The binder covers a surface of its target, a nuclear transport factor 2 family protein, that runs from a helical stretch bearing two arginines across neighbouring strands and loops of mixed polar and nonpolar character.

Target sequence: MNKAQATQFMTVLYRDVMSRFALDKLDQYFTSNYLQTTNGQQLNYSQVKQHLANLQQNLDHLVFSYFHDVVFDEATQTITVAYQLTATQHNGHQALAEVISIFTFTNDKLSRCHELIIPLMQDDRSFIDLATK

The starting design is an 88-residue minibinder that meets this surface with its second and third helices and the loop between them.

Starting sequence: NKLKKLKKRFKKLLKKLKKYYKKVKKLSGGDEDIDDFLDIADFRSENVEAAIDSISSNSKFLKFYERFANDVERMIRELREILRRLRR

Predicted complex (target, then binder):
């Protein structure tokens, strides 16, 4: 992939998975051995799918900014994206976070992610839930 | 008051975004670069809908949404430019 292709891949992934919660499409974006580390917590493919299902159940909305920063290394097939998101729970509680995620492609699918989710609201319990799964 | 103005701004932006999305999609002819941009515009439409439902008066959220609205306006301008080129 080149930078433009990888950036488009990430945008479509976030639309389908994070905005639409189309969990039946995960196989289109992730390898079966996908491994994600978020704030020091490691999740495999099945655990990520379950986490997204829990978010779908517990949230009214996730709203994403566009990717503020995109860095792509063609030799290692690695993309870094930075963005902000808001999450709105069914009870009206809201969280705001900054996210930096590093993804590695294997055969044009994501095989690995290392990310940090940083809360921008004090004492926000819902951010802890997002950060831990 | 700022909340009401921002919601009204997003409703206008959503209407324009959907309008130009449809016009460009009809004329794109399967151009890969244009279809890729339309996918981004579709994503933004969904986010604008969510924003209308969830905008908070908290100053940190207002800043987030104001910047987001500026980005959506930029996207609409890009769609209009693409449409101009497609019409020759």
């Amino acid at each position: 992939m080149n930078k433009a292709q990888a950036t488009q891949f990430m945008t479509v992934l976030y639309r389908d998975v994070m905005s639409r919660f189309a969990l039946d499409k995960l196989d289109q974006y992730f390898t079966s051995n996908y491994l994600q580390t978020t704030n020091g917590q490691q999740l495999n493919y099945s655990q990520v799918k379950q986490h997204l299902a829990n978010l779908q159940q517990n949230l009214d909305h996730l709203v994403f900014s566009y990717f503020h920063d995109v860095v792509f290394d063609e030799a290692t097939q690695t993309i870094t994206v930075a963005y902000q998101l808001t999450a709105t729970q069914h009870n009206g509680h809201q969280a705001l976070a900054e996210v930096i995620s590093i993804f590695t492609f294997t055969n044009d699918k994501l095989s690995r992610c290392h990310e940090l989710i940083i809360p921008l609201m004090q004492d926000d319990r819902s951010f802890i839930d997002l950060a831990t799964k | 008051n700022k909340l009401k103005k921002l919601k009204k701004r997003f409703k206008k932006l959503l209407k324009k975004l959907k309008k130009y999305y449809k016009k460009v999609k009809k004329l794109s002819g399967g151009d890969e670069d244009i279809d890729d941009f339309l996918d981004i515009a579709d994503f933004r439409s969904e986010n604008v809908e969510a924003a209308i439902d969830s905008i908070s008066s908290n100053s940190k959220f207002l800043k987030f949404y104001e910047r987001f609205a500026n980005d959506v306006e930029r996207m609409i301008r890009e769609l209009r430019e693409i449409l101009r080129r497609l019409r020759r």

All structures here are model-generated, and every effect on binding is predicted from those interfaces rather than measured. Each variant is built on, and compared with, the best design so far, called the incumbent.

The first variant, p.Asp36Phe in helix 2, is predicted to bind better and becomes the incumbent. Aspartate lies against target Gln8 and hydrogen-bonds to it through its own backbone. Phenylalanine gives up that bond but covers both Gln8 and Val12 of the target, suggesting that this part of the target helix suits a broad nonpolar side chain. Elsewhere, binder Phe43 loses contact with target Thr11 and Tyr14.

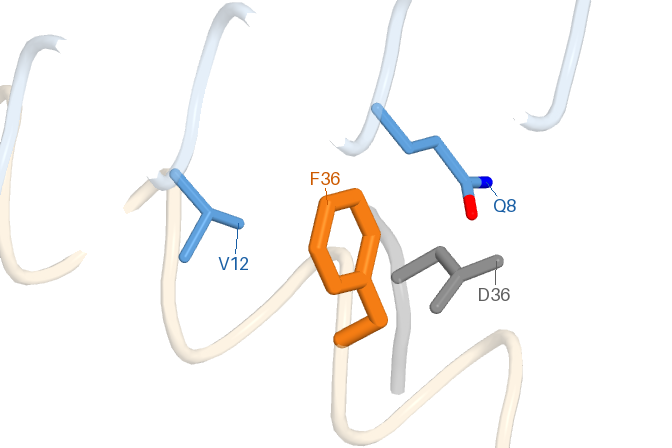
The p.Asp36Phe substitution, with the old side chain gray, the new one orange, and target Gln8 and Val12 blue. Throughout, dashed lines are the polar contacts of just the one model drawn; some don't hold up in repeat predictions, and the text doesn't count them.

Combining p.Glu32Gln, p.Asp35Asn and p.Glu46Asp in helix 2 with p.Lys60Arg in the loop gives a predicted gain, and all four are carried forward. Position 32 has no steady contact either way, Asn35 grazes target Gln8, and Asp46 preserves the salt bridge to target Arg20. Arg60 rests against target Gln122, whereas lysine hydrogen-bonds to the backbone of target Leu120. The gain cannot be assigned to any one substitution.

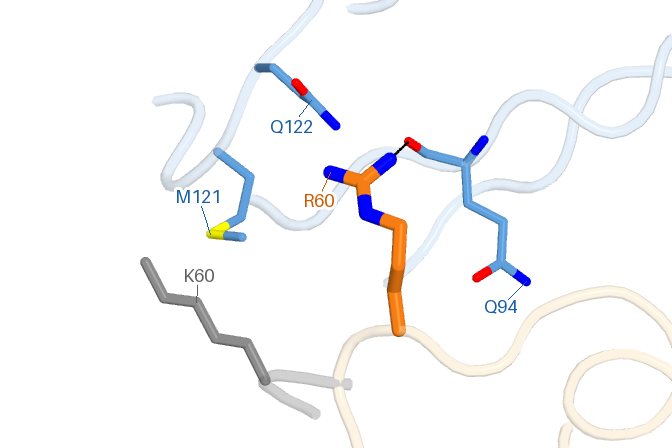
The p.Lys60Arg site with target Gln94, Met121 and Gln122, the old binder overlaid on the new pose.

In the loop, p.Asn58Asp leaves the prediction about level, so the incumbent stays. Asparagine sits against target Gln94, while the similarly shaped aspartate only brushes target Met121. Neither that Gln94 contact nor a neutral side chain appears essential.

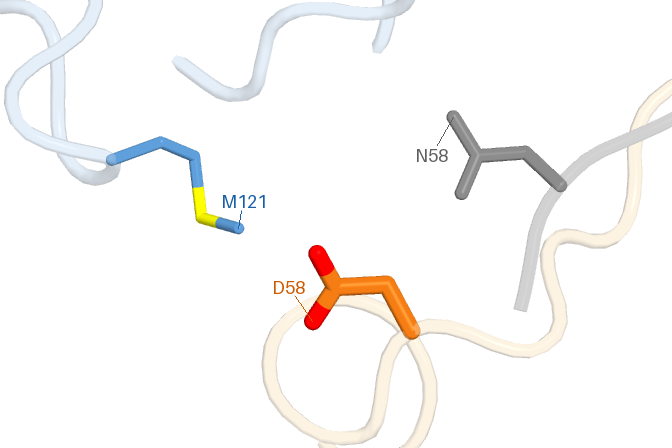
The p.Asn58Asp site with target Met121, the old binder overlaid on the new pose.

A variant with p.Arg44Val, p.Asn47Ile and p.Ala50Met in helix 2 and p.Arg67Tyr in helix 3 is strongly disfavored by the calculation. In the incumbent, Arg44 lies on target Tyr66, Asn47 hydrogen-bonds to the backbone of target Phe64, and Arg67 hydrogen-bonds to target Gln84. The variant cannot be placed reliably, so the loss of these polar groups is only a possible cause.

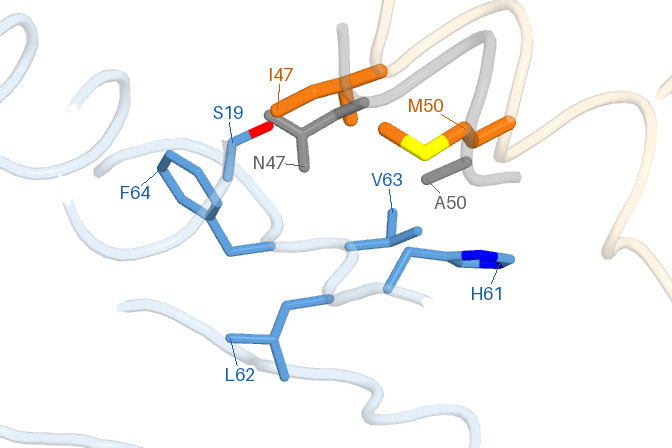
The p.Asn47Ile and p.Ala50Met sites with target Ser19 and His61 through Phe64.

With p.Phe61Leu in the loop, predicted binding is essentially unchanged, and phenylalanine is retained. Leucine keeps the contacts with target Gln94, Leu96 and Met121 but not Thr86 or Ala95, and binder Tyr65 loses its hydrogen bond to target Thr86. A smaller hydrophobic residue seems sufficient for this patch.

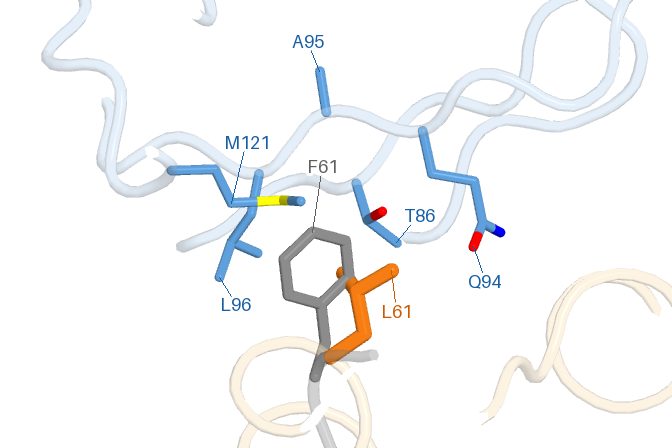
The p.Phe61Leu site among target Thr86, Gln94, Ala95, Leu96 and Met121.

Together, p.Phe36Ala, p.Ala50Phe, p.Phe61Leu and p.Arg67Lys come out behind in the prediction. Ala36 retains target Gln8 but loses Thr7, and Lys67 does not reproduce arginine's hydrogen bond to target Gln84, although Phe50 settles against target His61 and Val63. Because leucine at binder position 61 is neutral alone, the cost probably lies with the other substitutions or their combination.

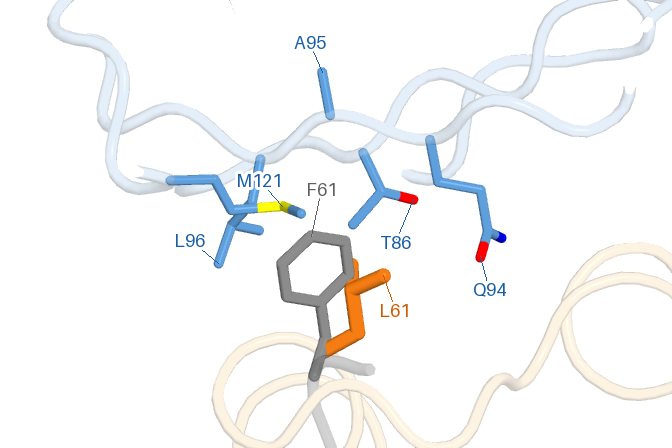
The p.Phe61Leu site in the combined variant, with target Thr86, Gln94, Ala95, Leu96 and Met121.

In helix 3, p.Asp71Phe brings a large predicted loss. Aspartate only skims target Ser65, whereas phenylalanine lies against target Tyr66, which in turn loses its contacts with binder Ile40 and Phe43. The new ring may be displacing more useful packing by helix 2.

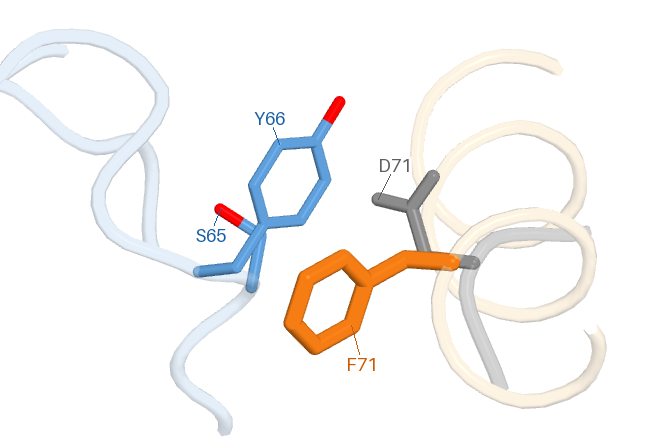
The p.Asp71Phe site beside target Ser65 and Tyr66.

The loop variant p.Asn58Val is expected to be a much weaker binder. No dependable complex emerges to show what replaces the contact with target Gln94. Since aspartate is tolerated here, the loop may need a small polar residue, or a backbone conformation that asparagine and aspartate adopt more readily than beta-branched valine.

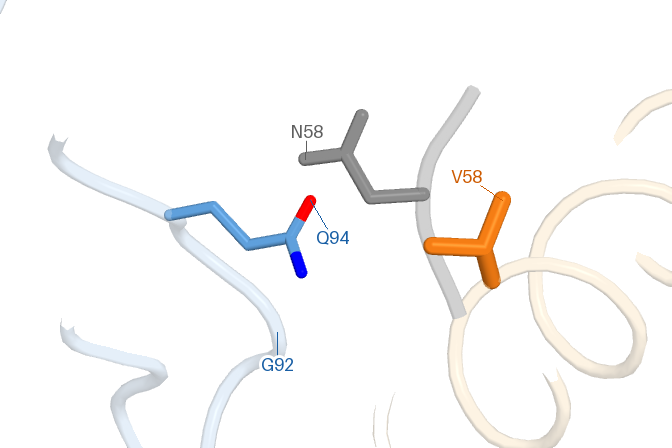
The p.Asn58Val site near target Gly92 and Gln94.

The calculation disfavors p.Phe68His in helix 3. Phenylalanine rests on target Val63, while histidine makes only glancing contact with target Val63 and Phe64. A smaller, more polar ring is probably a poorer partner for the valine's methyl groups.

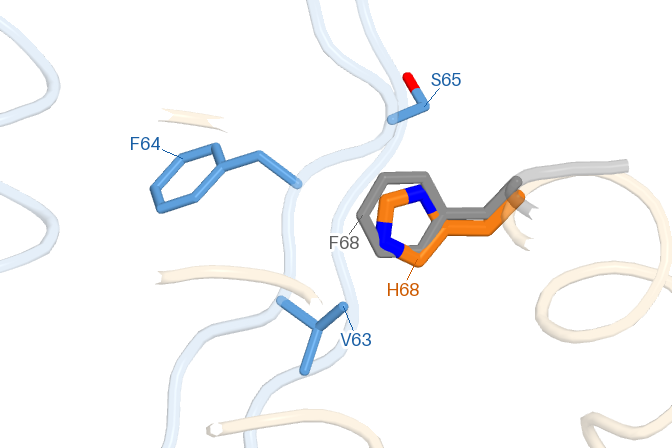
The p.Phe68His site with target Val63, Phe64 and Ser65.

With p.Asn47Tyr in helix 2, the design is predicted to bind far worse. The incumbent's asparagine lies against target Phe64 and hydrogen-bonds to its backbone, a role well suited to a short amide. Tyrosine is plausibly too bulky to do the same, though the variant's position on the target is too uncertain to confirm this.

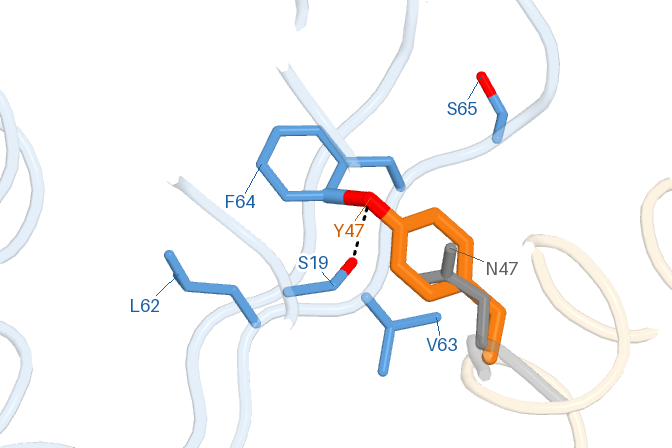
The p.Asn47Tyr site with target Ser19 and Leu62 through Ser65.

Next, p.Asp39Asn in helix 2, p.Phe61Leu in the loop, and p.Phe64Ile and p.Tyr65Ile in helix 3 jointly fall far behind in the prediction. They remove the charge that pairs with target Arg15, the ring that spans the target strands around Val63 and Leu96, and the tyrosine that hydrogen-bonds to target Thr86. No trustworthy binding arrangement results, and the separate costs are unknown.

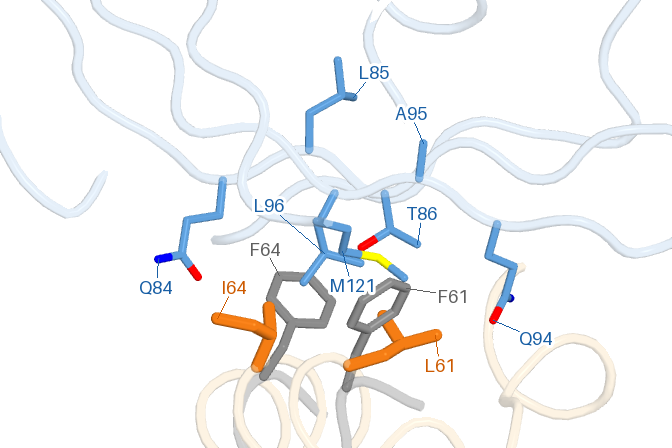
The p.Phe64Ile and p.Phe61Leu sites with target Gln84 through Thr86, Gln94 through Leu96, and Met121.

A large predicted loss follows p.Phe36Gln in helix 2. Glutamine still meets target Gln8 but no longer Thr7, a small change in contacts for so large an effect. With aspartate also inferior here, the likely preference is for a large nonpolar side chain.

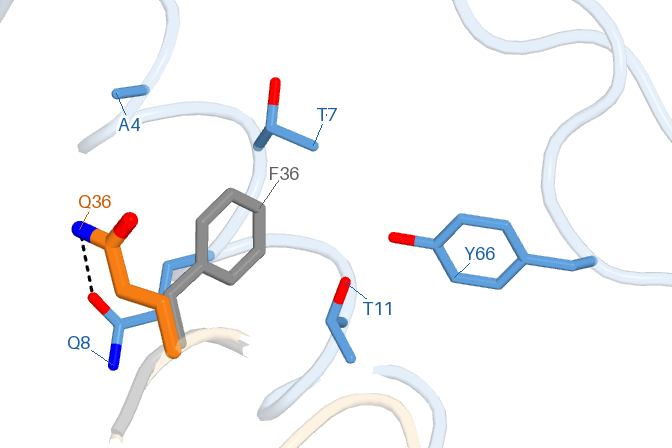
The p.Phe36Gln site with target Ala4, Thr7, Gln8, Thr11 and Tyr66.

The helix 3 substitution p.Asp71Leu is heavily disfavored by the calculation. The variant finds no convincing placement, and aspartate's faint contact with target Ser65 does not explain why. As both leucine and phenylalanine fare badly, this peripheral position may need to stay polar or charged.

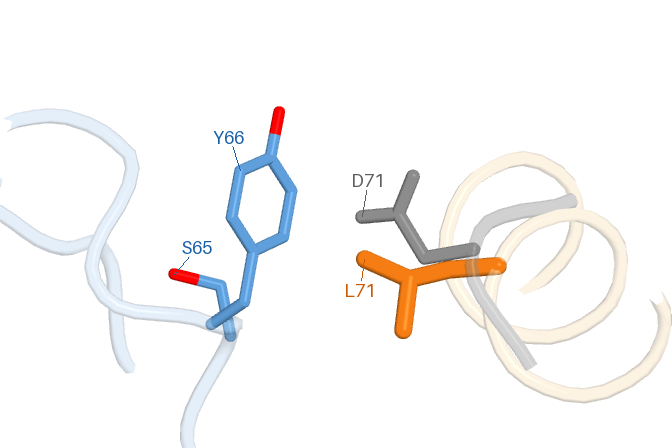
The p.Asp71Leu site beside target Ser65 and Tyr66.

The variant carrying p.Arg44Trp and p.Asp46Glu in helix 2 with p.Phe64Arg and p.Phe68Ile in helix 3 is expected to bind much more weakly. Trp44 lies on target Ser65 and Tyr66, and Glu46 keeps the salt bridge to target Arg20. However, Arg64 retains only target Leu96 from phenylalanine's broad footprint, and Ile68 hardly reaches target Val63. Lost aromatic cover of the strands is a reasonable explanation, but no variant isolates it.

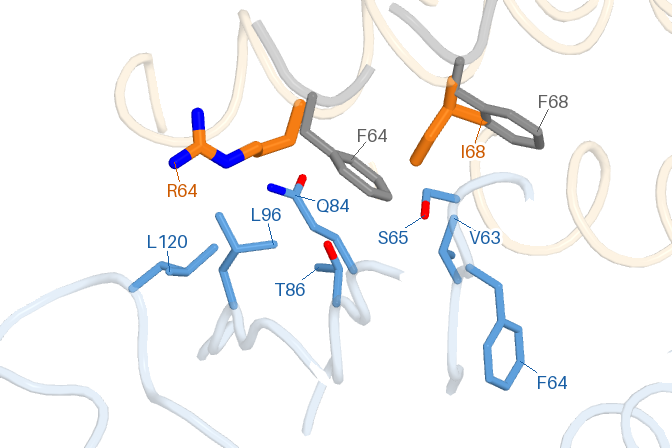
The p.Phe64Arg and p.Phe68Ile sites with target Val63 through Ser65, Gln84, Thr86, Leu96 and Leu120.

In helix 2, p.Asp39Glu comes out far behind in the prediction. Aspartate hydrogen-bonds to target Gln8, sits against Val12 and pairs with Arg15, whereas glutamate keeps only the salt bridge. Binder Phe43, Ala51 and Tyr65 also lose contacts. The charge is the same, so the extra methylene probably spoils a close fit.

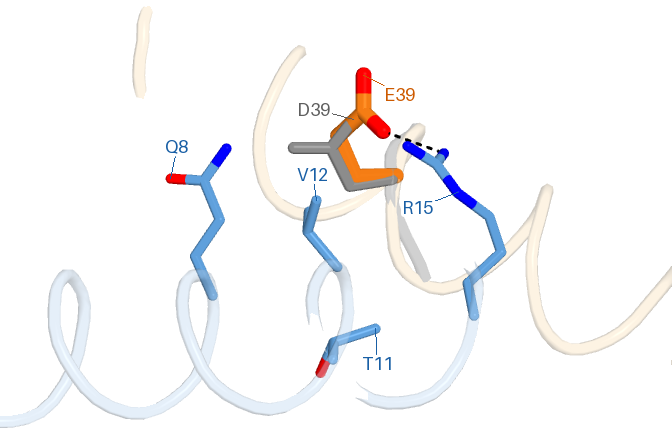
The p.Asp39Glu site with target Gln8, Thr11, Val12 and Arg15.

At the same position, p.Asp39Ser is predicted to bind much worse. The modelled complex is unreliable, but serine has no charge with which to pair with target Arg15. Taken with glutamate, this suggests that both charge and length matter.

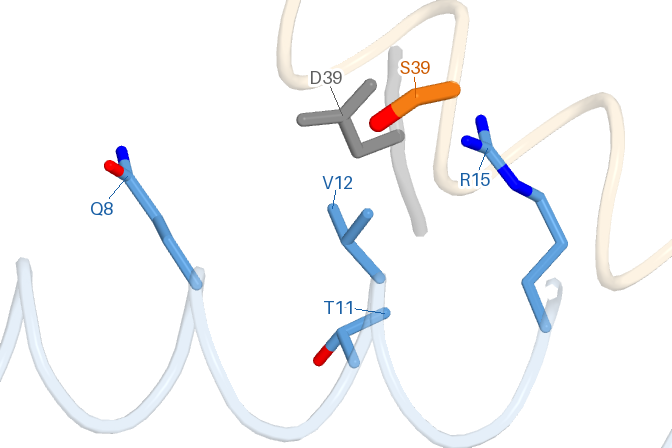
The p.Asp39Ser site with target Gln8, Thr11, Val12 and Arg15.

The best design overall carries p.Glu32Gln, p.Asp35Asn, p.Asp36Phe, p.Glu46Asp and p.Lys60Arg. It is predicted to bind far better than the starting design, and its interface is modelled with confidence.

Final sequence: NKLKKLKKRFKKLLKKLKKYYKKVKKLSGGDQDINFFLDIADFRSDNVEAAIDSISSNSRFLKFYERFANDVERMIRELREILRRLRR

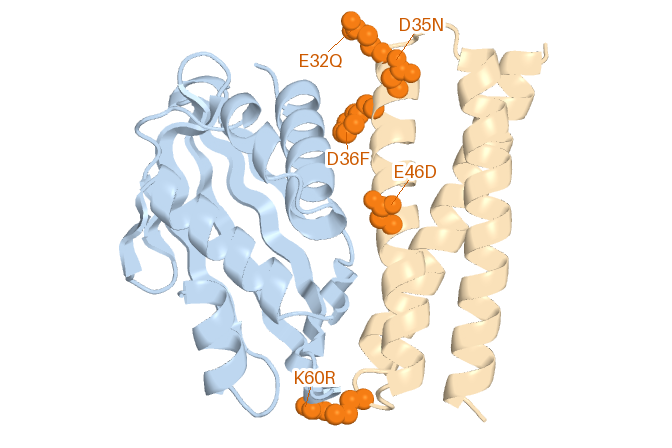
The final complex, with the target pale blue, the binder pale orange, and side chains that differ from the start as orange spheres.

Against the target's helical stretch, the predictions favor a large nonpolar residue at binder position 36, facing target Thr7 and Gln8, and specifically aspartate at position 39, facing target Arg15. Binder Asp42 and Asp46 add salt bridges to the target arginines, and binder Phe43 packs broadly beside them, though none of these three is tested alone.

Over the strands, the predictions favor keeping the binder's short Asn47 amide at the target backbone and its aromatic Phe64, Tyr65 and Phe68 around target Val63, with the evidence for positions 64 and 65 coming only from combined substitutions. In the binder loop, position 61 accepts phenylalanine or leucine, and position 58 asparagine or aspartate. The calculations argue against a polar replacement at binder position 36 or 68, a longer or uncharged residue at 39, bulk at 47, valine at 58, and hydrophobic side chains at 71.